# Questions at a Helical Surface: a Nanobody Against a Sigma-24-like Factor

How does a small binder hold a surface that is greasy and charged at once? The site considered here is mostly helical. Hydrophobic side chains sit among several acids, and arginines lie close by. A binder needs nonpolar groups for the first, positive charge or hydrogen bonds for the second, and no like charge facing the third.

The target is a sigma24-like specialized sigma subunit of RNA polymerase from Actinomycetes, a bacterial protein that helps direct transcription. The binder is a nanobody, a single antibody domain that makes contact mainly through three loops: CDR1, CDR2 and CDR3. Both structures and outcomes here are computed models of the interface, not laboratory measurements. Residues are counted sequentially along each chain as shown.

Target sequence: MRDEAGFTDFVHDRSTALLRTAVLLVGGDRGHAEDLLQGVLERMYVRWARIEGPPEAYARRALAHAAVNRWRSRRRRPPEQPLRDPDPGGAAPGDGAATVDLRDALVRALLTLPPRQRAVLVLRYLDDLPEDEVARALGCSVGTVKSQASRGLSRLRDRSAHLEISTGGTR

Starting nanobody: QVQLVETGGGLVQPGGSLRLSCTASGFTPRKRMTTWYRQAPGKQRELVAVITTRDGYTNYTDSVRGRFTISRDNTKNMVYLQMNSLKPEDTAVYYCNVILYFSWGQGTQVTVSS

In silico complex, binder last:
């Protein structure tokens, strides 16, 4: 099993950030986000030696594709009540309570956005993907990426006046 | 919090067999990609076998291929490692790990006496 250490190191180093992306893409449900990310990582494991370019970018594009497919499937069928995962992951208290802070407020604000706007903002500004890659991943035009980003940022600025936060302009 | 429990280790003669079991607590009974590792004294932990959730894809390190079989019991959400034709070089502590959860259990000792 050649190069297995590379995959294991990638998952170890990046899975927390990728899981945050997945949570935001699916609308906050950790169980669904874990399922989504696991499917992506399994595909990456099988294809590990053949992945061209940075594996983080591959993973983020694959997450976006999987989220869009999930989103389309749910719109085409009557809503079902999925088994809720009441697991402890949703209430795991970190030791960061003293400064759980502006990033958590940003996450809550992002979760209020329409799904397309949220996905654009997450992929463009939290994950730092270029506009053309976001457009390909979401199956829309670059113009749509720009307009959704503009509308999403405007909505976040309105909310930031109540939360006294800087916008998440960092990379 | 996910906790991993490995069982089924023991002392066997060369050529013998053991079946290891991996269970995980602290999350829903969902299938997860699962990996068996082993660590011999003074050596780094090495991958032994992998099972995915879809289509039952499995893979093995070369030194165990054909002798070890990783499998899943979907009804019990348990993962097994069937170890046949055991050799002294298989002596190690065996650990299972579930993707996304890099929490290590205590492992289970396998000793193959020459």
């Amino acid at each position: 099993m050649r190069d297995e250490a590379g995959f294991t190191d990638f998952v170890h180093d990046r899975s927390t950030a990728l899981l945050r992306t997945a949570v935001l893409l699916v609308g906050g449900d950790r169980g669904h986000a874990e399922d989504l990310l696991q499917g992506v990582l399994e595909r990456m494991y099988v294809r590990w030696a053949r992945i061209e370019g940075p594996p983080e970018a591959y993973a983020r594009r694959a997450l976006a594709h999987a989220a869009v497919n999930r989103w389309r499937s749910r719109r085409r069928r009557p809503p079902e009540q999925p088994l809720r995962d009441p697991d402890p992951g949703g209430a795991a208290p970190g030791d960061g309570a003293a400064t759980v802070d502006l990033r958590d407020a940003l996450v809550r604000a992002l979760l209020t956005l329409p799904p397309r706007q949220r996905a654009v903002l997450v992929l463009r500004y939290l994950d730092d993907l270029p506009e053309d890659e976001v457009a390909r991943a979401l199956g829309c035009s670059v113009g749509t990426v720009k307009s959704q980003a503009s509308r999403g940022l405007s909505r976040l600025r309105d909310r930031s006046a109540h939360l006294e936060i800087s916008t998440g302009g960092t990379r | 919090q996910v906790q991993l429990v490995e069982t089924g280790g023991g002392l066997v003669q060369p050529g013998g067999s053991l079946r290891l079991s991996c269970t995980a607590s602290g999350f829903t009974p969902r299938k997860r990609m699962t990996t068996w590792y082993r660590q011999a004294p003074g050596k780094q932990r090495e991958l032994v076998a992998v099972i995915t959730t879809r289509d039952g894809y499995t893979n093995y390190t070369d030194s165990v291929r054909g002798r070890f079989t990783i499998s899943r019991d979907n009804t019990k959400n348990m993962v097994y490692l069937q170890m046949n034709s055991l050799k002294p070089e298989d002596t190690a502590v065996y650990y299972c790990n579930v993707i996304l959860y890099f929490s290590w259990g205590q492992g289970t000792q396998v000793t193959v006496s020459s």

The starting nanobody is the first template. Each candidate is compared with the current template, and replaces it only if it is predicted to bind better.

## CDR1 beside the acids

Should K to M at position 31, in CDR1, go into the affinity-maturation round?

Result: Yes; it is predicted to improve binding, and M31 joins the template. K31 makes a backbone hydrogen bond to the target's Q38, while M31 only grazes that residue. The neighbouring binder residue R32 changes more. It gains a backbone hydrogen bond to Q38 and a salt bridge with the target's E42, keeps its salt bridge with D35 and gives up the one with E34. The better-placed charge on R32 may explain the gain.

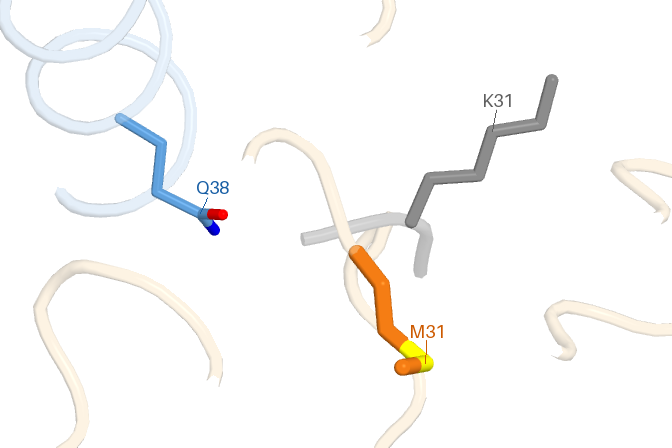
Close-up of K31M, with the old side chain in gray, the new one in orange and the target's Q38 in blue. Each close-up shows one of several predicted models, with close polar atoms joined by dashes; only those that persist from model to model count as bonds in the text.

Would P to D at position 29, also in CDR1, help or hurt the interaction with the target?

Result: Hurt, and by a large margin in the prediction; the template stays as it is. P29 lightly touches the target's E34, and D29 has no lasting contact. R32 regains a salt bridge with E34 but loses its salt bridge with E42 and its backbone hydrogen bond to Q38. The likely problem is charge: D29 brings a negative group to a neighbourhood that already holds the target's acids.

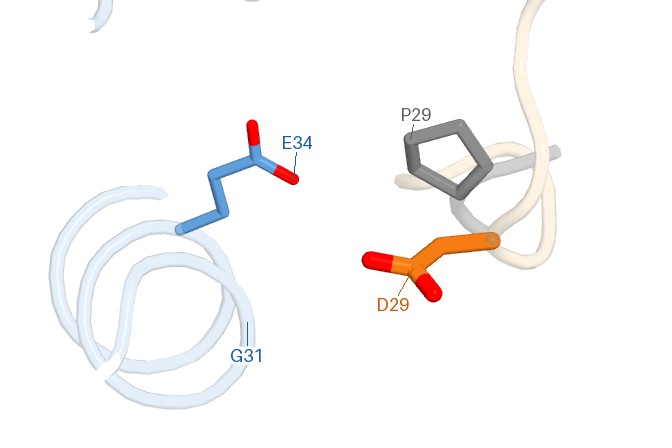
Close-up of P29D, with the old binder laid onto the new pose and the target's G31 and E34 drawn.

How would you characterise the binding outcome of R to L at position 32 in CDR1, made together with Y to V at position 57 in CDR2?

Result: Impaired binding, as modelled; the template is kept. R32 forms salt bridges with the target's D35 and E42, but L32 keeps only its contact with Q38. Y57 rests against the target's Y45 and V46, and V57 reaches neither. One mutation removes a positive charge facing acids and the other removes an aromatic ring, so either could be to blame. The pair cannot say which matters more.

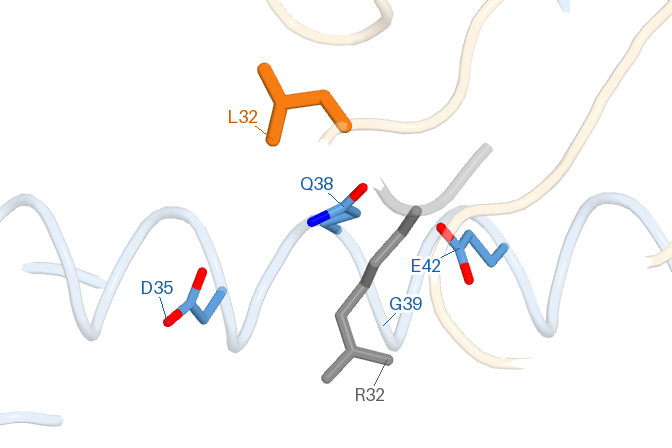
Close-up of R32L, with the target's D35, Q38, G39 and E42 drawn.

Should P to N at position 29 go into the affinity-maturation round?

Result: Yes; stronger binding is predicted, and N29 enters the template beside M31. P29 makes only slight contact with E34. N29's side chain hydrogen-bonds to the backbone of the target's G31 and lies against D35. Elsewhere, R54 in CDR2 loses a backbone hydrogen bond to E42. Asparagine is polar but uncharged, so it can approach the acids without repelling them, though the contacts alone do not show how much the new bond contributes.

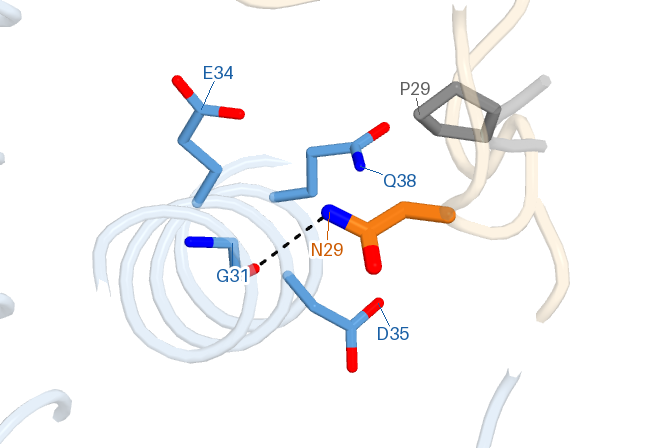
Close-up of P29N, with the target's G31, E34, D35 and Q38 drawn.

## CDR2 and CDR3, with the ends of CDR1

Would T to N at position 53 in CDR2, combined with I to L at position 99 in CDR3, help or hurt the interaction with the target?

Result: Hurt, with a large predicted loss; neither mutation is carried forward. T53 holds the target's E42 through both its backbone and its side chain, and N53 keeps only the backbone bond. I99 sits among the target's F7, V11, Q38 and L41, and L99 loses touch with Q38. R32 and R54 also lose their packing against E42. The weaker hold on E42 is a plausible cause, but the two mutations are not separated here.

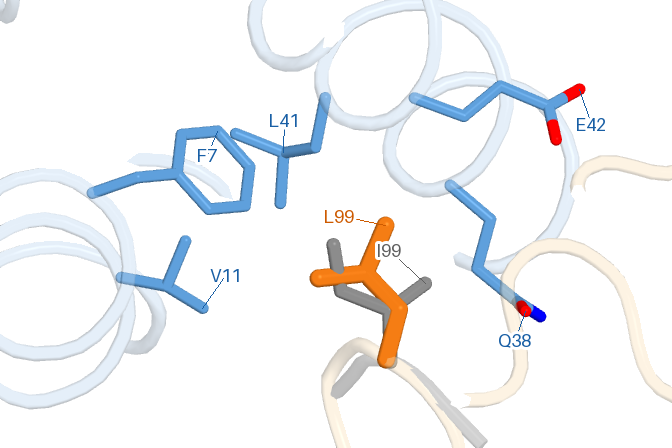
Close-up of I99L, with the target's F7, V11, Q38, L41 and E42 drawn.

How would you characterise the binding outcome of F to T at position 27, at the start of CDR1?

Result: Essentially unchanged binding in the prediction, so the template keeps F27. F27 does no more than brush the target's Q38, and T27 does not reach the target. Around it, R30 loses a backbone hydrogen bond to Q38, while M33 gains one to E42 and Y101 gains a hydrogen bond to Q38. A residue with so little contact probably has little to lose.

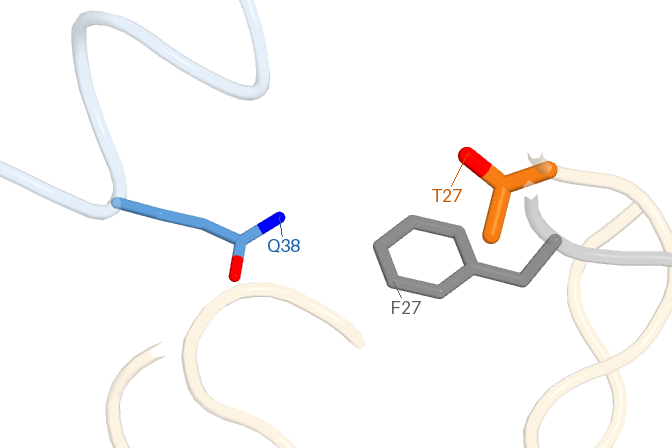
Close-up of F27T, with the target's Q38 drawn.

Should Y to H at position 101 in CDR3 go into the affinity-maturation round?

Result: Optional; predicted binding is about the same, and the template is left alone. Y101 hydrogen-bonds to the target's E34. H101 stays near that acid but makes only faint contact. The bond therefore appears to add little in this setting.

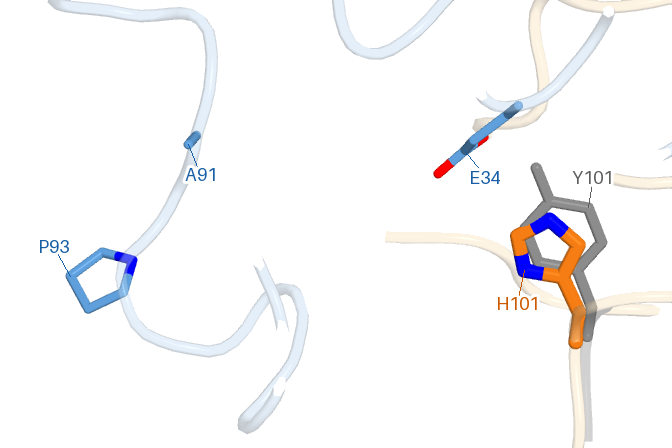
Close-up of Y101H, with the target's E34, A91 and P93 drawn.

Would N to F at position 29, paired with L to P at position 100 in CDR3, help or hurt the interaction with the target?

Result: Hurt, and the model expects the damage to be large; the template stands. N29 gives up its bond to G31 and its contact with D35, and F29 leans on Q38 instead. L100 lies against the target's E34, L37, Q38 and L41, while P100 touches only S15 and L41. Lost nonpolar contact from the smaller proline may contribute, but the shares of the two mutations remain unknown.

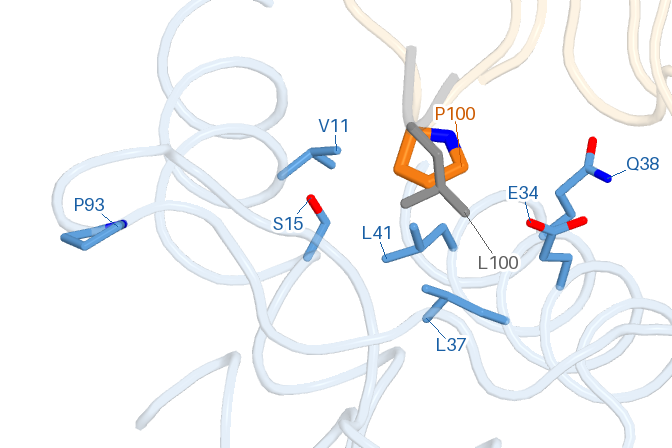
Close-up of L100P, with the target's V11, S15, E34, L37, Q38, L41 and P93 drawn.

How would you characterise the binding outcome of T to N at position 52 in CDR2, joined with F to I at position 102 in CDR3?

Result: Severely impaired binding, by prediction; both changes are dropped. T52 contacts the target's E42, whereas N52 merely skims D35. F102 covers the target's V11 and H12, and I102 keeps only V11. The whole binder also settles differently, and R32 loses its salt bridge with D35. Losing an aromatic ring from a nonpolar patch could matter, but the shift and the pairing prevent a clear assignment.

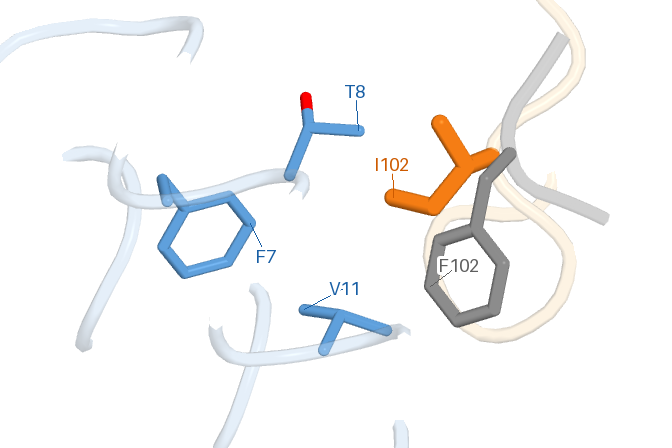
Close-up of F102I, with the old binder laid onto the new pose and the target's F7, T8 and V11 drawn.

Should V to F at position 50 in CDR2, together with I to M at position 99 in CDR3, go into the affinity-maturation round?

Result: No; binding is predicted to be far weaker, and the template does not change. V50 sits against the target's Y45, and I99 fills its place among F7, V11, Q38 and L41. For the double mutant, the model finds no placement it can trust, so there are no new contacts to interpret. The larger F50 may crowd its site, but that is only an inference, and M99 could equally be involved.

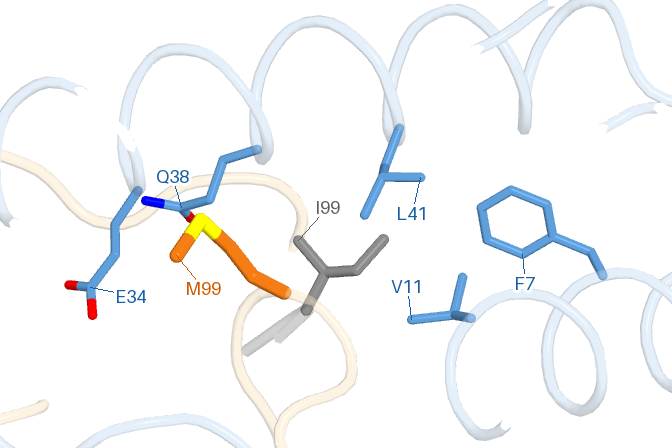
Close-up of I99M, with the variant laid onto the earlier design's pose and the target's F7, V11, E34, Q38 and L41 drawn.

## CDR2 between arginines and acids

Would R to F at position 54 and N to R at position 59, both in CDR2, help or hurt the interaction with the target?

Result: Help, according to the prediction; F54 and R59 both join the template, which already carries M31 and N29. R54 touches the target's E42 and R43, but its positive charge also lies close to R43 and R47. F54 rests on R43 and V46 without that repulsion. N59 has only a light contact with Y45, while R59 forms a salt bridge with the target's E4 and a hydrogen bond to Y45. Better-matched charge at both positions is a reasonable explanation, though the gain belongs to the pair.

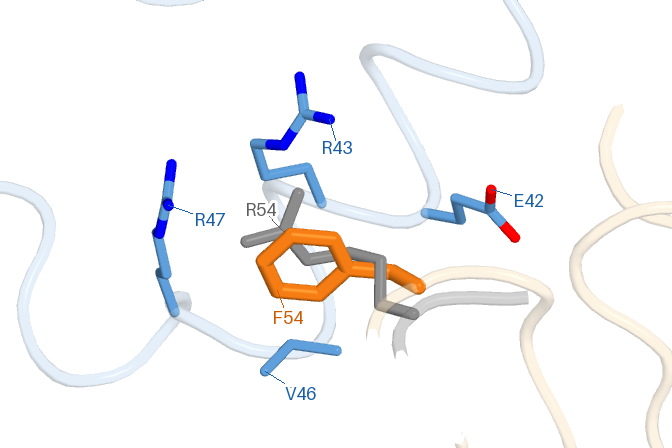
Close-up of R54F, with the target's E42, R43, V46 and R47 drawn.

How would you characterise the binding outcome of T to D at position 52 in CDR2?

Result: Strongly impaired binding, as computed; T52 remains in the template. T52 is uncharged and lies against the target's E42. With D52 the model cannot settle on a dependable pose, so its contacts cannot be read. Like charge is the probable difficulty, since the mutation sets one acid near another.

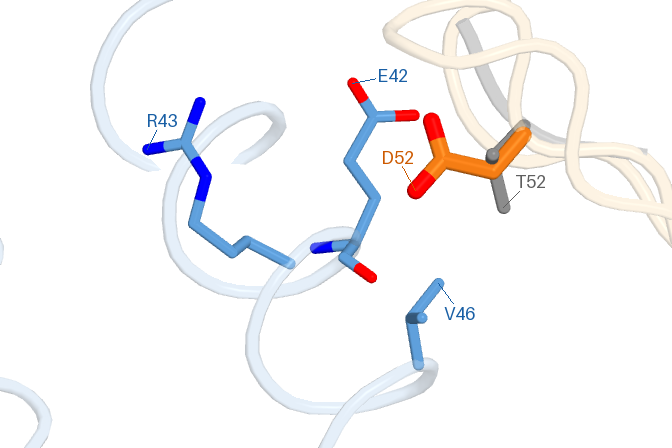
Close-up of T52D, with the variant laid onto the earlier design's pose and the target's E42, R43 and V46 drawn.

Should V to L at position 50 and Y to D at position 57, both in CDR2, go into the affinity-maturation round?

Result: No; they are predicted to weaken binding, and the template is retained. L50 still meets the target's Y45, as V50 does. Y57 covers Y45 and V46, but D57 only just reaches V46. The pose moves as well: M33 loses F7 and I99 loses V11, while T53 and F54 gain contact with E42. Swapping an aromatic ring for a small charged group probably costs nonpolar contact, yet the pair leaves L50's part unresolved.

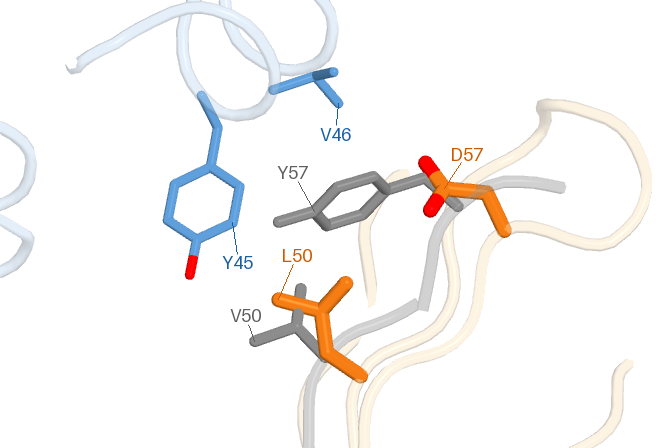
Close-up of Y57D and V50L, with the target's Y45 and V46 drawn.

## All three loops around the helices

Would N to G at position 29 in CDR1 help or hurt the interaction with the target?

Result: Neither, really; the prediction is nearly level, and the template keeps N29. In this template N29's side chain hydrogen-bonds to the backbone of the target's G31. G29 has no side chain to do so and makes no steady contact. The bond seems dispensable here.

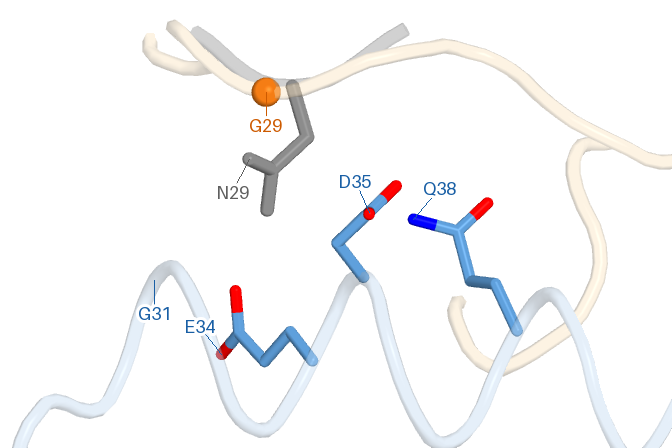
Close-up of N29G, with the target's G31, E34, D35 and Q38 drawn.

How would you characterise the binding outcome of T to S at position 53 in CDR2, alongside I to P at position 99 in CDR3?

Result: Roughly unchanged binding, in the model's estimate; the template remains in place. S53 preserves both of T53's hydrogen bonds to the target's E42, as its similar hydroxyl side chain would suggest. P99 keeps F7 but loses V11, Q38 and L41, and F54 gains contact with E42. The contacts do not explain why so much lost packing at position 99 costs so little overall.

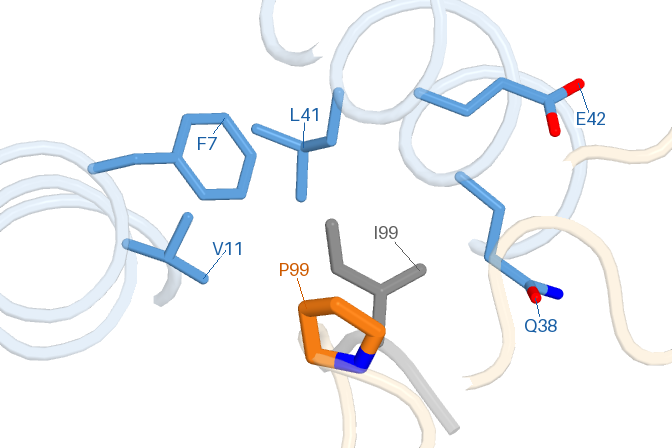
Close-up of I99P, with the target's F7, V11, Q38, L41 and E42 drawn.

Should I to R at position 99 in CDR3 go into the affinity-maturation round?

Result: No; a large loss of binding is predicted, and I99 stays. I99 contacts the target's F7, V11, Q38 and L41. R99 turns to the acids, forming salt bridges with E34 and D35, but abandons F7, V11 and L41. The pose shifts, and R32 loses its own salt bridge with D35. A charged side chain is probably a poor match for this greasy spot, and its new salt bridges do not make up for the change.

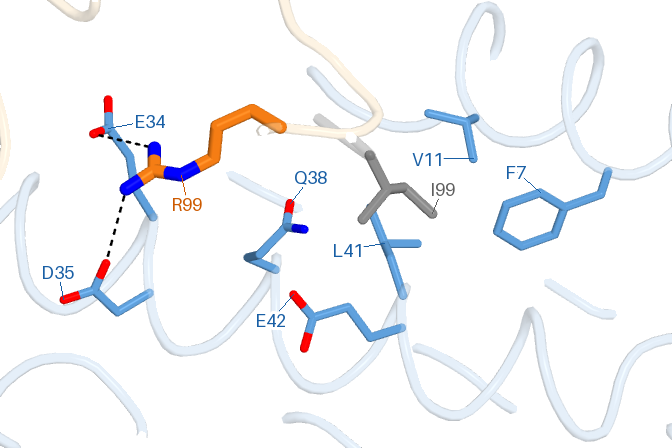
Close-up of I99R, with the target's F7, V11, E34, D35, Q38, L41 and E42 drawn.

Would F to W at position 54 in CDR2 help or hurt the interaction with the target?

Result: Hurt, with a severe predicted drop; F54 is kept. F54 rests on the target's R43 and V46. W54 is also aromatic, but the model gives no reliable pose for it. Its greater bulk may be hard to accommodate, though no trustworthy contacts are available to test that idea.

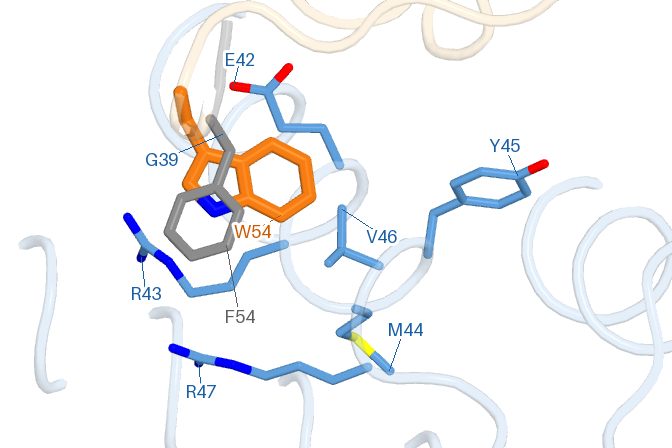
Close-up of F54W, with the variant laid onto the earlier design's pose and the target's G39, E42, R43, M44, Y45, V46 and R47 drawn.

How would you characterise the binding outcome of R to Y at position 32 in CDR1?

Result: Impaired binding, by prediction; R32 stays in the template. R32 bridges the target's D35 and E42 and makes a backbone hydrogen bond to Q38. Y32 still touches D35 and Q38, but the salt bridges and that backbone bond are gone. N29 and R30 also lose their hydrogen bonds to the target. An uncharged ring cannot replace a positive charge between two acids, which likely accounts for the loss.

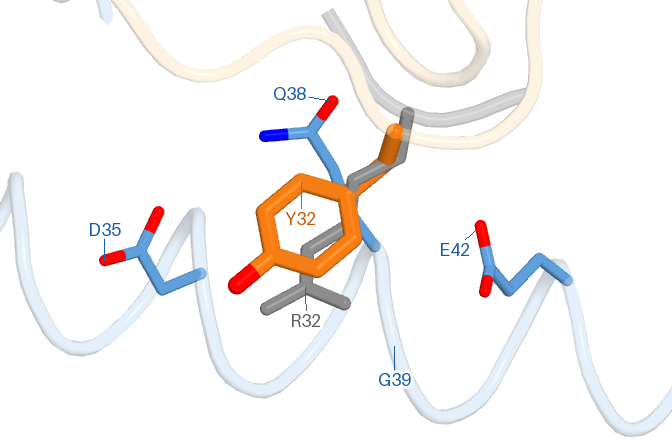
Close-up of R32Y, with the target's D35, Q38, G39 and E42 drawn.

## The whole interface

Which design is the overall best? It is the template carrying M31, N29, F54 and R59, predicted to bind far better than the starting nanobody.

Final nanobody: QVQLVETGGGLVQPGGSLRLSCTASGFTNRMRMTTWYRQAPGKQRELVAVITTFDGYTRYTDSVRGRFTISRDNTKNMVYLQMNSLKPEDTAVYYCNVILYFSWGQGTQVTVSS

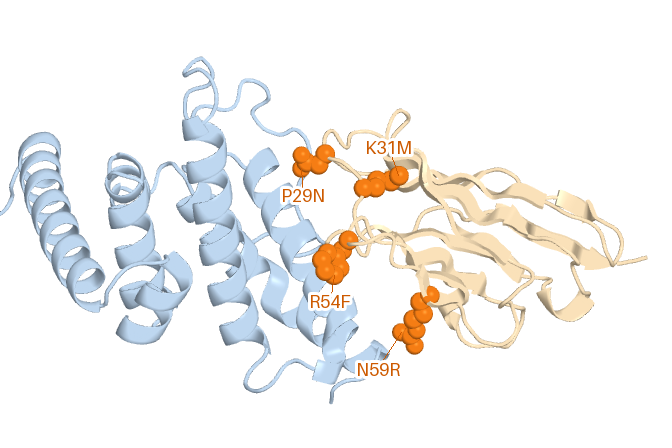
The whole final complex, with the target in pale blue, the binder in pale orange and the side chains that differ from the start as orange spheres.

What does this target want from a binder? The predictions favor positive charge where the target shows acids. R32, facing D35 and E42, is the clearest case: Y32 alone weakens predicted binding, and L32 does so as part of a pair. R59, facing E4, belongs to a favorable pair, so its own share is unproven.

Near those acids, the predictions disfavor added negative charge. D29 and D52 each cause a large predicted loss alone. Position 29 accepts N or G about equally, while F29 fails only in company with P100. At position 53, a small hydroxyl side chain that holds E42 looks suitable: S53 is tolerated beside P99, whereas N53 appears in a losing pair.

Nonpolar contact matters too, with limits. Position 99 disfavors charged R, but P is tolerated beside S53, and L and M are tested only in losing pairs, so its exact shape requirement stays open. Position 54, near R43 and V46, favors F over the bulkier W, and R is best avoided there, though F54 arrives together with R59. An aromatic Y57 against Y45 and V46 looks worth keeping, but both of its replacements are tested in pairs. The same doubt covers V50, L100 and F102.

Positions 27 and 101 look more forgiving, at least for the single changes tried. Overall, the predictions favor matching charge first, keeping compact nonpolar groups over the greasy patch, and avoiding acids beside acids or extra bulk at position 54.